The target was a RelE/ParE family toxin from a type II toxin-antitoxin system of Sphingomonadaceae. The site was a helical surface with a hydrophobic centre and charged edges, and the binder was a nanobody.

Target sequence: MRRVVWSERARADYLAAIRYFADDDPDAAERVGRAIHRTGEQLGEFSTGHPGRIIGTYEKSVQRFPYIIAYTLADNGRTVAILRVIHTSRDWREDESPG

Starting nanobody: QVQLQESGGGLVQAGGSLTLSCAVSGLSGPGSAMGWFRQAPGKEREFVAAISLSSGSTYYTDSVKGRFTISRDNAKNTVFLQMNSLKPEDTAVYYCAATFGYFPEPGISDPDYIYWGQGTQVTVSS

Co-folded model of the target and the binder:
């Protein structure tokens, strides 16, 4: 079983995802917080992500929420290093800015 | 709407005791942790104590170990900070905070907390 380590940037991304919901829908904030954490920690048992956009990285989708966890394997595969929690551009269109 | 409301602050002589309480409303689930922070005039807000709401584990900054105790009321969404052997250096505004973030050492860092109370003044006179 691999050790899971969250980078400082990934920790900030994770908190931002929770904060996005926190004022208007605290129940959703709790669910997204649990879902992201669970998805990241489960990578310690099985690295089930697909190869990411950047060579040497992997990505795992968070079920039910529009987030991806980007990570790498470090320390000869003994550590899952979570690098980012990325909001997907699922509502984004190629010719339209989000927002 | 999540609201955290502190009470129990006041003026006390050095060596005395106070109990702070923090009532949480507007949450349907228990969250991952609650904690106490304090801010003295002209200083940054610093961690004091935290409790995991799932495990009951407690965490304290070194300067309060053995003097302060954080605890939770099982029947209510209320967290307490029992402060004994108070020193003038404990004078500060004390803030209650809550989070849904799960981390290996939850609740010891200011950025980990999502919801904050308005603060209660504790003044320890010599």
């Amino acid at each position: 079983m691999r050790r899971v380590v969250w980078s400082e940037r990934a920790r900030a991304d994770y908190l931002a995802a929770i904060r996005y919901f926190a004022d208007d829908d605290p129940d959703a904030a709790e669910r997204v917080g649990r879902a992201i954490h669970r998805t990241g920690e489960q990578l310690g048992e099985f690295s089930t992500g697909h190869p990411g956009r950047i060579i040497g990285t992997y990505e795992k989708s968070v079920q039910r929420f529009p987030y991806i966890i980007a990570y790498t394997l470090a320390d000869n595969g003994r550590t899952v290093a979570i690098l980012r929690v990325i909001h997907t551009s699922r509502d984004w269109r190629e010719d339209e800015s989000p927002g | 709407q999540v609201q955290l409301q502190e009470s129990g602050g006041g003026l006390v002589q050095a060596g005395g005791s106070l109990t702070l309480s923090c009532a949480v409303s507007g949450l349907s689930g228990p969250g991952s942790a609650m904690g106490w922070f304090r801010q003295a005039p002209g200083k940054e807000r610093e961690f004091v104590a935290a409790i995991s709401l799932s495990s009951g584990s407690t965490y304290y900054t070194d300067s309060v170990k053995g003097r302060f105790t954080i605890s939770r009321d099982n029947a209510k969404n209320t967290v307490f900070l029992q402060m004994n052997s108070l020193k003038p250096e404990d004078t500060a505004v004390y803030y209650c905070a809550a989070t849904f973030g799960y981390f290996p050492e939850p609740g010891i860092s200011d950025p980990d907390y999502i919801y904050w109370g308005q603060g209660t003044q504790v003044t320890v006179s010599s």

Residues were numbered sequentially along each chain, not by an antibody scheme. Initially, the binder's CDR3 covered target Tyr14, Leu15 and Ile18, while CDR1 reached target Asp27. All structures and changes in binding were computed, and none was measured. Each design was made from and compared with the best so far, termed the reference.

## Design 1

With aspartate in place of Ser28 in CDR1, predicted binding was reduced. The serine had hydrogen-bonded to target Asp27, so repulsion between carboxylates was a likely cause, although the design could not be positioned reliably.

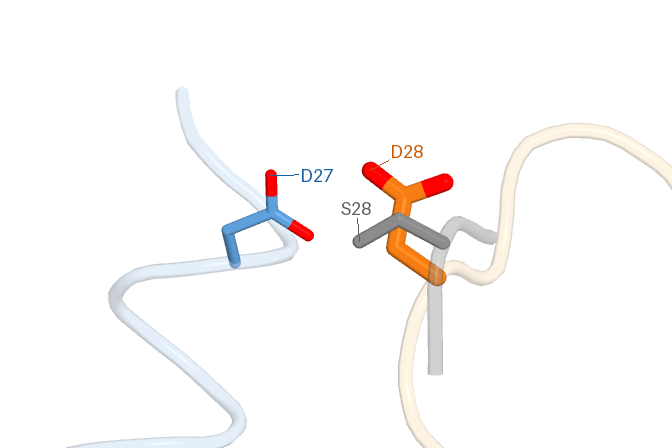
Aspartate (orange) in place of Ser28 (gray), overlaid on the reference pose beside target Asp27 (blue). These views use one predicted model apiece and draw its polar contacts as dashes; some don't hold up in repeat predictions, and the text doesn't count them.

## Design 2

Tryptophan in place of Gly26 (CDR1), together with leucine in place of Tyr102 (CDR3), underperformed in silico. Gly26 had only grazed target Pro26, whereas Tyr102 had rested against target Arg34 and His37. No dependable pose emerged; either added bulk at 26 or the lost ring at 102 could have been responsible.

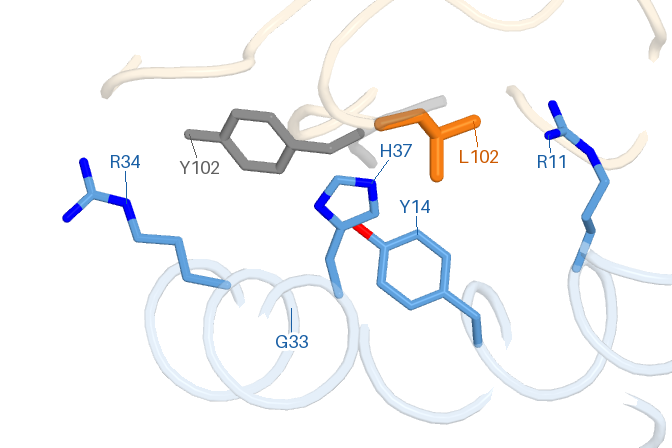
Leucine in place of Tyr102, with target Tyr14, Arg34 and His37.

## Design 3

Leucine in place of Phe100 and lysine in place of Pro111, both in CDR3, left predicted binding about the same and were not kept. Leucine covered target Ile18, Ala29 and Glu30 as phenylalanine had. Position 111 bonded to target Arg19 through its backbone, which lysine did as well.

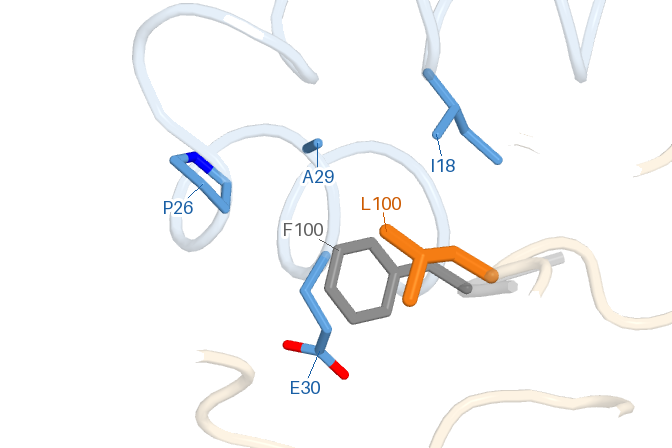
Leucine in place of Phe100, with target Ile18, Ala29 and Glu30.

## Design 4

Alanine in place of Gly101 in CDR3 improved the modelled interface and was retained. Glycine had made marginal contact with target Tyr14 and Ile18, while alanine packed against Tyr14. Its methyl group probably filled a small gap and may also have stiffened the loop.

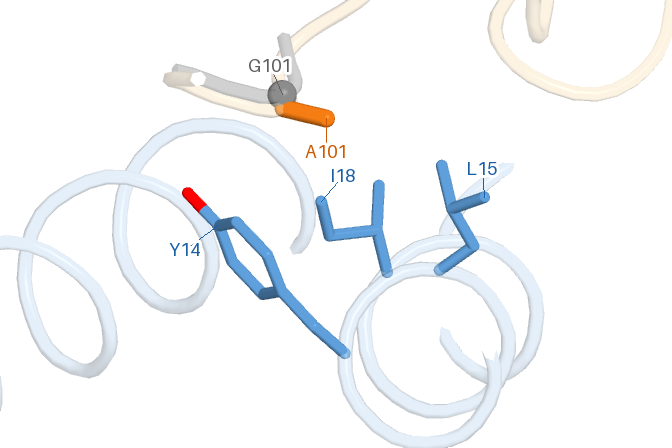
Alanine in place of Gly101, with target Tyr14, Leu15 and Ile18.

## Design 5

The design with arginine in place of Ser109 in CDR3 came out ahead in the prediction and became the reference. Serine had lacked a stable partner, but the longer, positive arginine formed a salt bridge with target Glu8. This apparently outweighed the like charge of target Arg11 nearby.

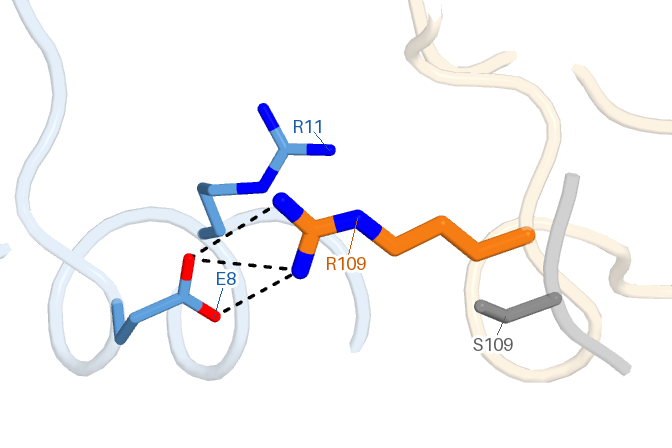
Arginine in place of Ser109, with target Glu8 and Arg11.

## Design 6

Leucine in place of Phe100 and lysine in place of Pro111, now combined with Ala101 and Arg109, outperformed the reference in silico, and both were kept. Leucine lost phenylalanine's contact with target Pro26 but still covered Ile18, Ala29 and Glu30, and lysine preserved the backbone bond to target Arg19. Binder Gly29 gained a backbone hydrogen bond to target Glu30. The contrast with Design 3 suggested that the pair's value depended on the surrounding loop; neither replacement could be credited alone.

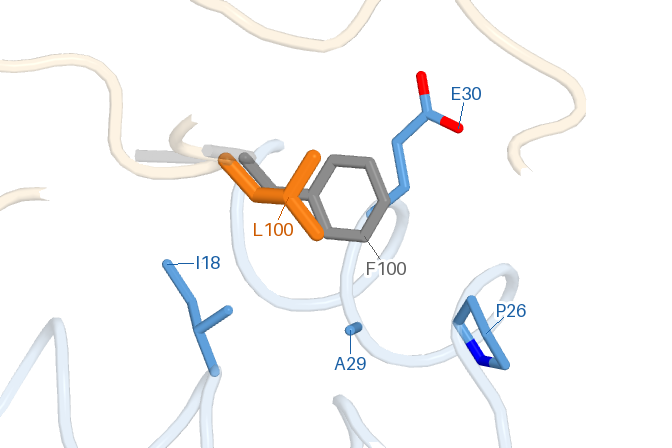
Leucine in place of Phe100, with target Ile18, Pro26, Ala29 and Glu30.

## Design 7

Predicted binding was greatly reduced by aspartate in place of Leu100 with tryptophan in place of Tyr115, both in CDR3. The model gave no reliable placement. Leu100 had lain against target Ile18, Ala29 and Glu30, where a carboxylate would probably be partly buried beside a like charge. Tryptophan may also have disrupted the packing and hydrogen bond between Tyr115 and target Ala22.

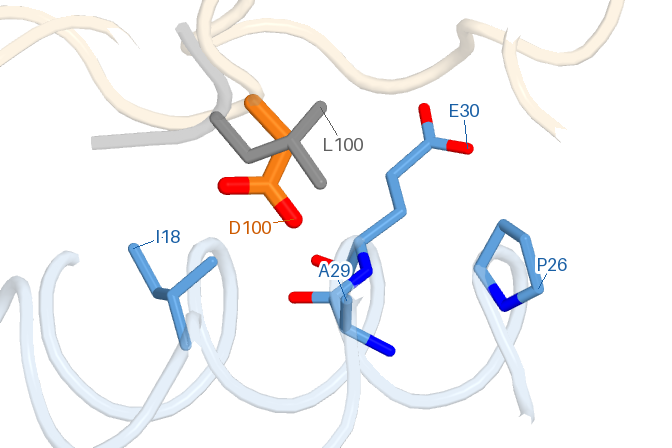
Aspartate in place of Leu100, overlaid on the reference pose near target Ile18, Ala29 and Glu30.

## Design 8

Threonine in place of Ser28 (CDR1) and aspartate in place of Ser54 (CDR2) came out about level in the prediction and were not adopted. Threonine, which also carries a hydroxyl, kept the hydrogen bond to target Asp27 and added packing there. Position 54 had no consistent contact before or after.

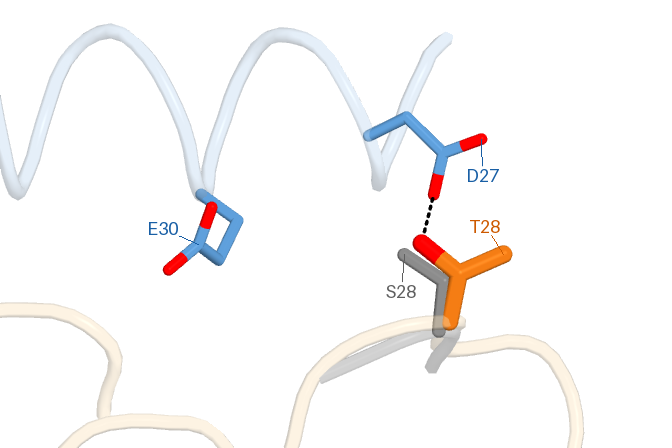
Threonine in place of Ser28, with target Asp27 and Glu30.

## Design 9

With arginine in place of Leu100 and asparagine in place of Tyr102 in CDR3, the modelled interface deteriorated sharply, and the pose became uncertain. Leu100 had covered the patch around target Ile18, and Tyr102 had lain along target Gly33, Arg34 and His37. A charged chain and a short amide were presumably poor substitutes for this packing, though their effects were not separated.

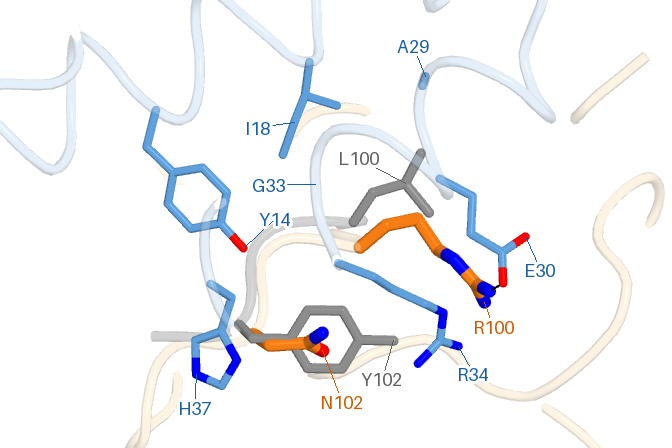
Arginine in place of Leu100 and asparagine in place of Tyr102, with target Ile18, Glu30, Arg34 and His37.

## Design 10

Tyrosine in place of Phe103 and phenylalanine in place of Tyr115, both in CDR3, came out behind in the prediction. Tyr103 still touched target Arg11 and Tyr14 but lost Leu15. Phe115 stayed against target Ala22 but, lacking a hydroxyl, no longer bonded to its backbone. Meanwhile, target Glu30 exchanged its hydrogen bond with binder Gly29 for one with binder Tyr102. Any of these losses could have contributed.

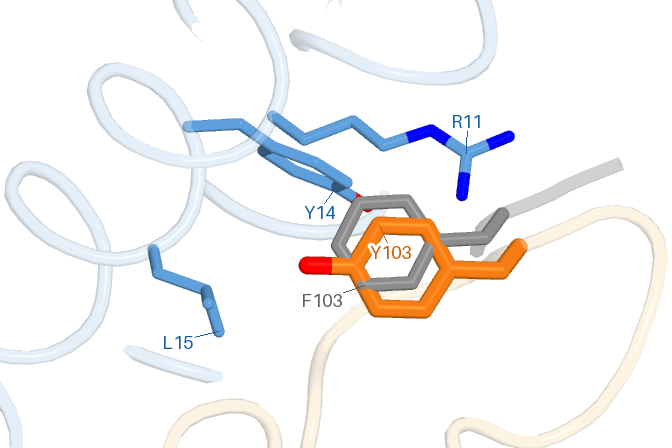
Tyrosine in place of Phe103, with target Arg11, Tyr14 and Leu15.

## Design 11

Methionine in place of Leu53 (CDR2) and serine in place of Gly107 (CDR3) improved predicted binding, and both entered the reference. Neither position engaged the target consistently before or after, so the contacts did not explain the gain.

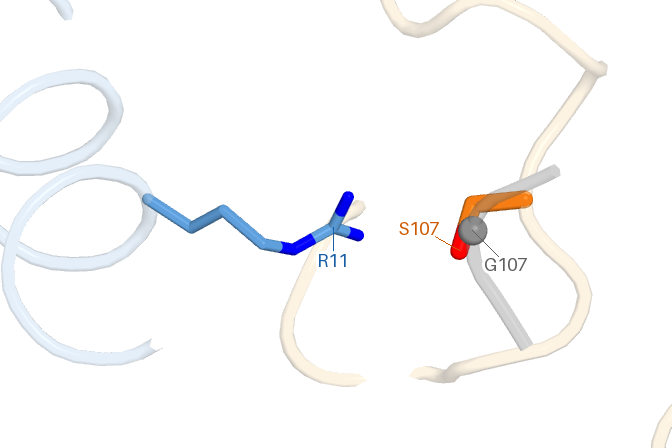
Serine in place of Gly107, with target Arg11.

## Design 12

Serine in place of Pro30 in CDR1 left predicted binding essentially unchanged, and the reference stood. Proline had made no lasting contact, whereas the serine backbone hydrogen-bonded to target Glu30. That bond may have offered little over one to water.

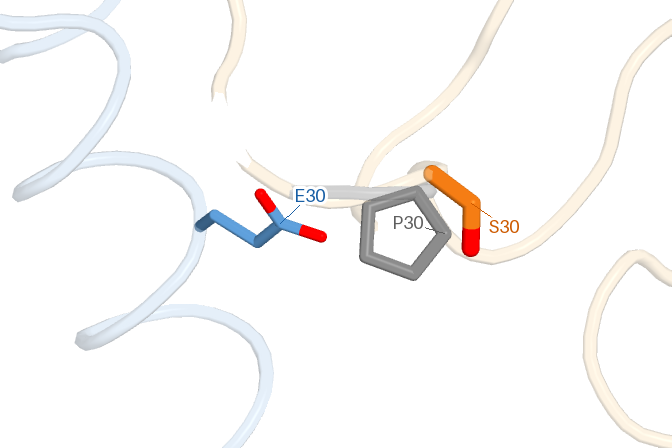
Serine in place of Pro30, with target Glu30.

## Design 13

Histidine in place of Ser32 (CDR1) with asparagine in place of Tyr113 (CDR3) underperformed severely in silico, yielding no trustworthy pose. Ser32 had no regular target partner, and Tyr113 had bonded to target Arg19 through its backbone, so side-chain contacts did not account for the loss. Either residue may have supported the shape of the loops.

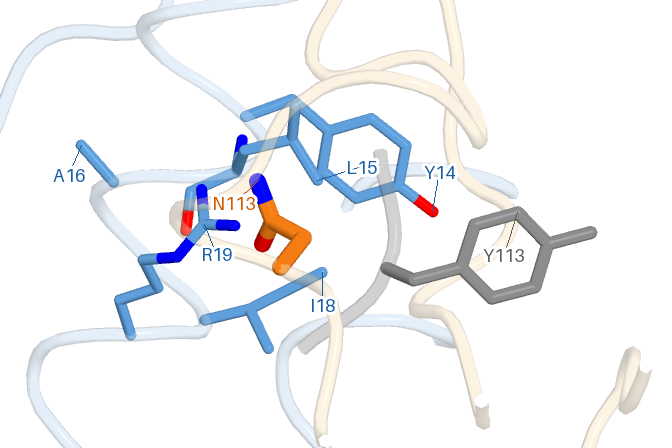
Asparagine in place of Tyr113, overlaid on the reference pose near target Leu15, Ile18 and Arg19.

## Design 14

Glutamate in place of Asp110 in CDR3 made little difference to predicted binding and was not kept. The charge was conserved, and neither side chain held a steady contact with the target.

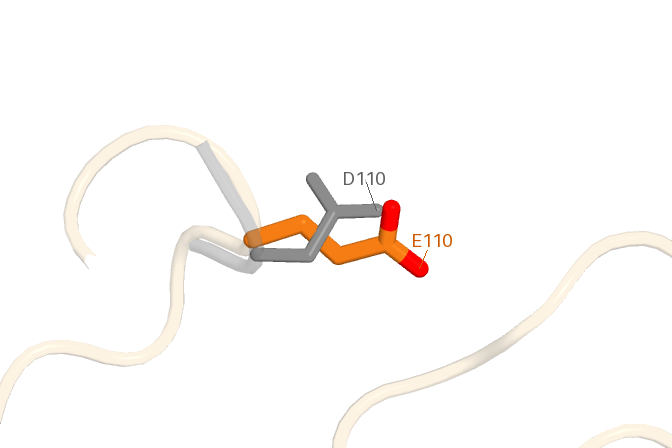
Glutamate in place of Asp110, with no target residue near enough to be drawn.

## Design 15

With serine in place of Pro30 (CDR1) and glutamate in place of Ser54 (CDR2), predicted binding was about unchanged, and the reference remained. Neither original residue had a stable partner. Ser30 now merely brushed target Glu30, while Glu54 formed a salt bridge with target Arg34, which also gained a hydrogen bond to binder Tyr102. The cost of shedding water may have offset these polar additions.

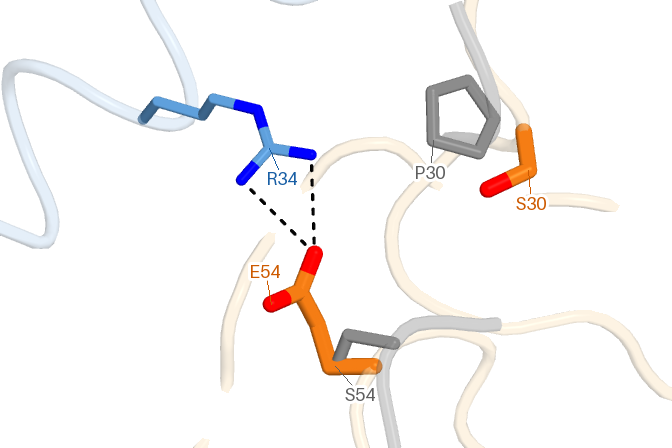
Serine in place of Pro30 and glutamate in place of Ser54, with target Arg34.

## Design 16

Isoleucine in place of Ser54 (CDR2) and phenylalanine in place of Leu100 (CDR3) came out far behind in the prediction. Position 54 still lacked a consistent contact, and phenylalanine met target Ile18, Ala29 and Glu30 just as leucine had. The contacts left the drop unexplained, and it could not be assigned to either replacement.

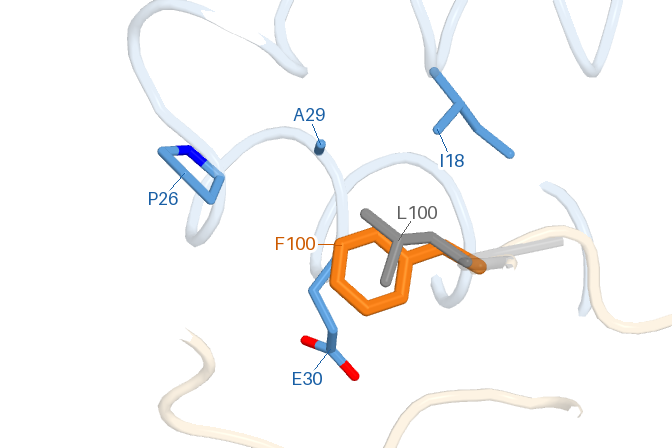
Phenylalanine in place of Leu100, with target Ile18, Ala29 and Glu30.

## Final design and target preferences

Design 11 was the best overall, far outperforming the starting nanobody in silico with a confidently modelled interface. It carried the replacements Met53, Leu100, Ala101, Ser107, Arg109 and Lys111.

Final sequence: QVQLQESGGGLVQAGGSLTLSCAVSGLSGPGSAMGWFRQAPGKEREFVAAISMSSGSTYYTDSVKGRFTISRDNAKNTVFLQMNSLKPEDTAVYYCAATLAYFPEPSIRDKDYIYWGQGTQVTVSS

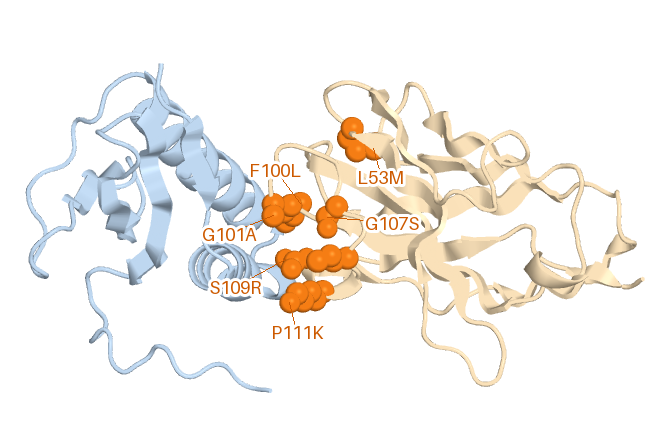
The final complex, with the target pale blue, the binder pale orange and side chains differing from the start as orange spheres.

The predictions favored an interface carried by CDR3, with nonpolar and aromatic side chains at its centre: leucine at 100 against target Ile18 and Ala29, alanine at 101 against target Tyr14, tyrosine at 102 along target Arg34 and His37, and phenylalanine at 103 over target Tyr14 and Leu15. Binder Ile114, never varied, extended this packing to target Ile18 and Arg19.

At the edges, they favored complementary charges and hydroxyl groups. In the final model, binder Arg109 and Lys111 both paired with target Glu8, and binder Asp112 with target Arg11, while the binder backbone at 111 and 113 held target Arg19. Serine or threonine at 28 suited target Asp27, and tyrosine at 115 suited the backbone of target Ala22.

The predictions disfavored aspartate at 28. Less certainly, since these replacements came in pairs, they disfavored a charge at 100, loss of the ring at 102 or 113, tyrosine at 103, other aromatics at 115, and isoleucine at 54 with phenylalanine at 100. Extra polar contacts from positions 30 and 54 brought no predicted gain.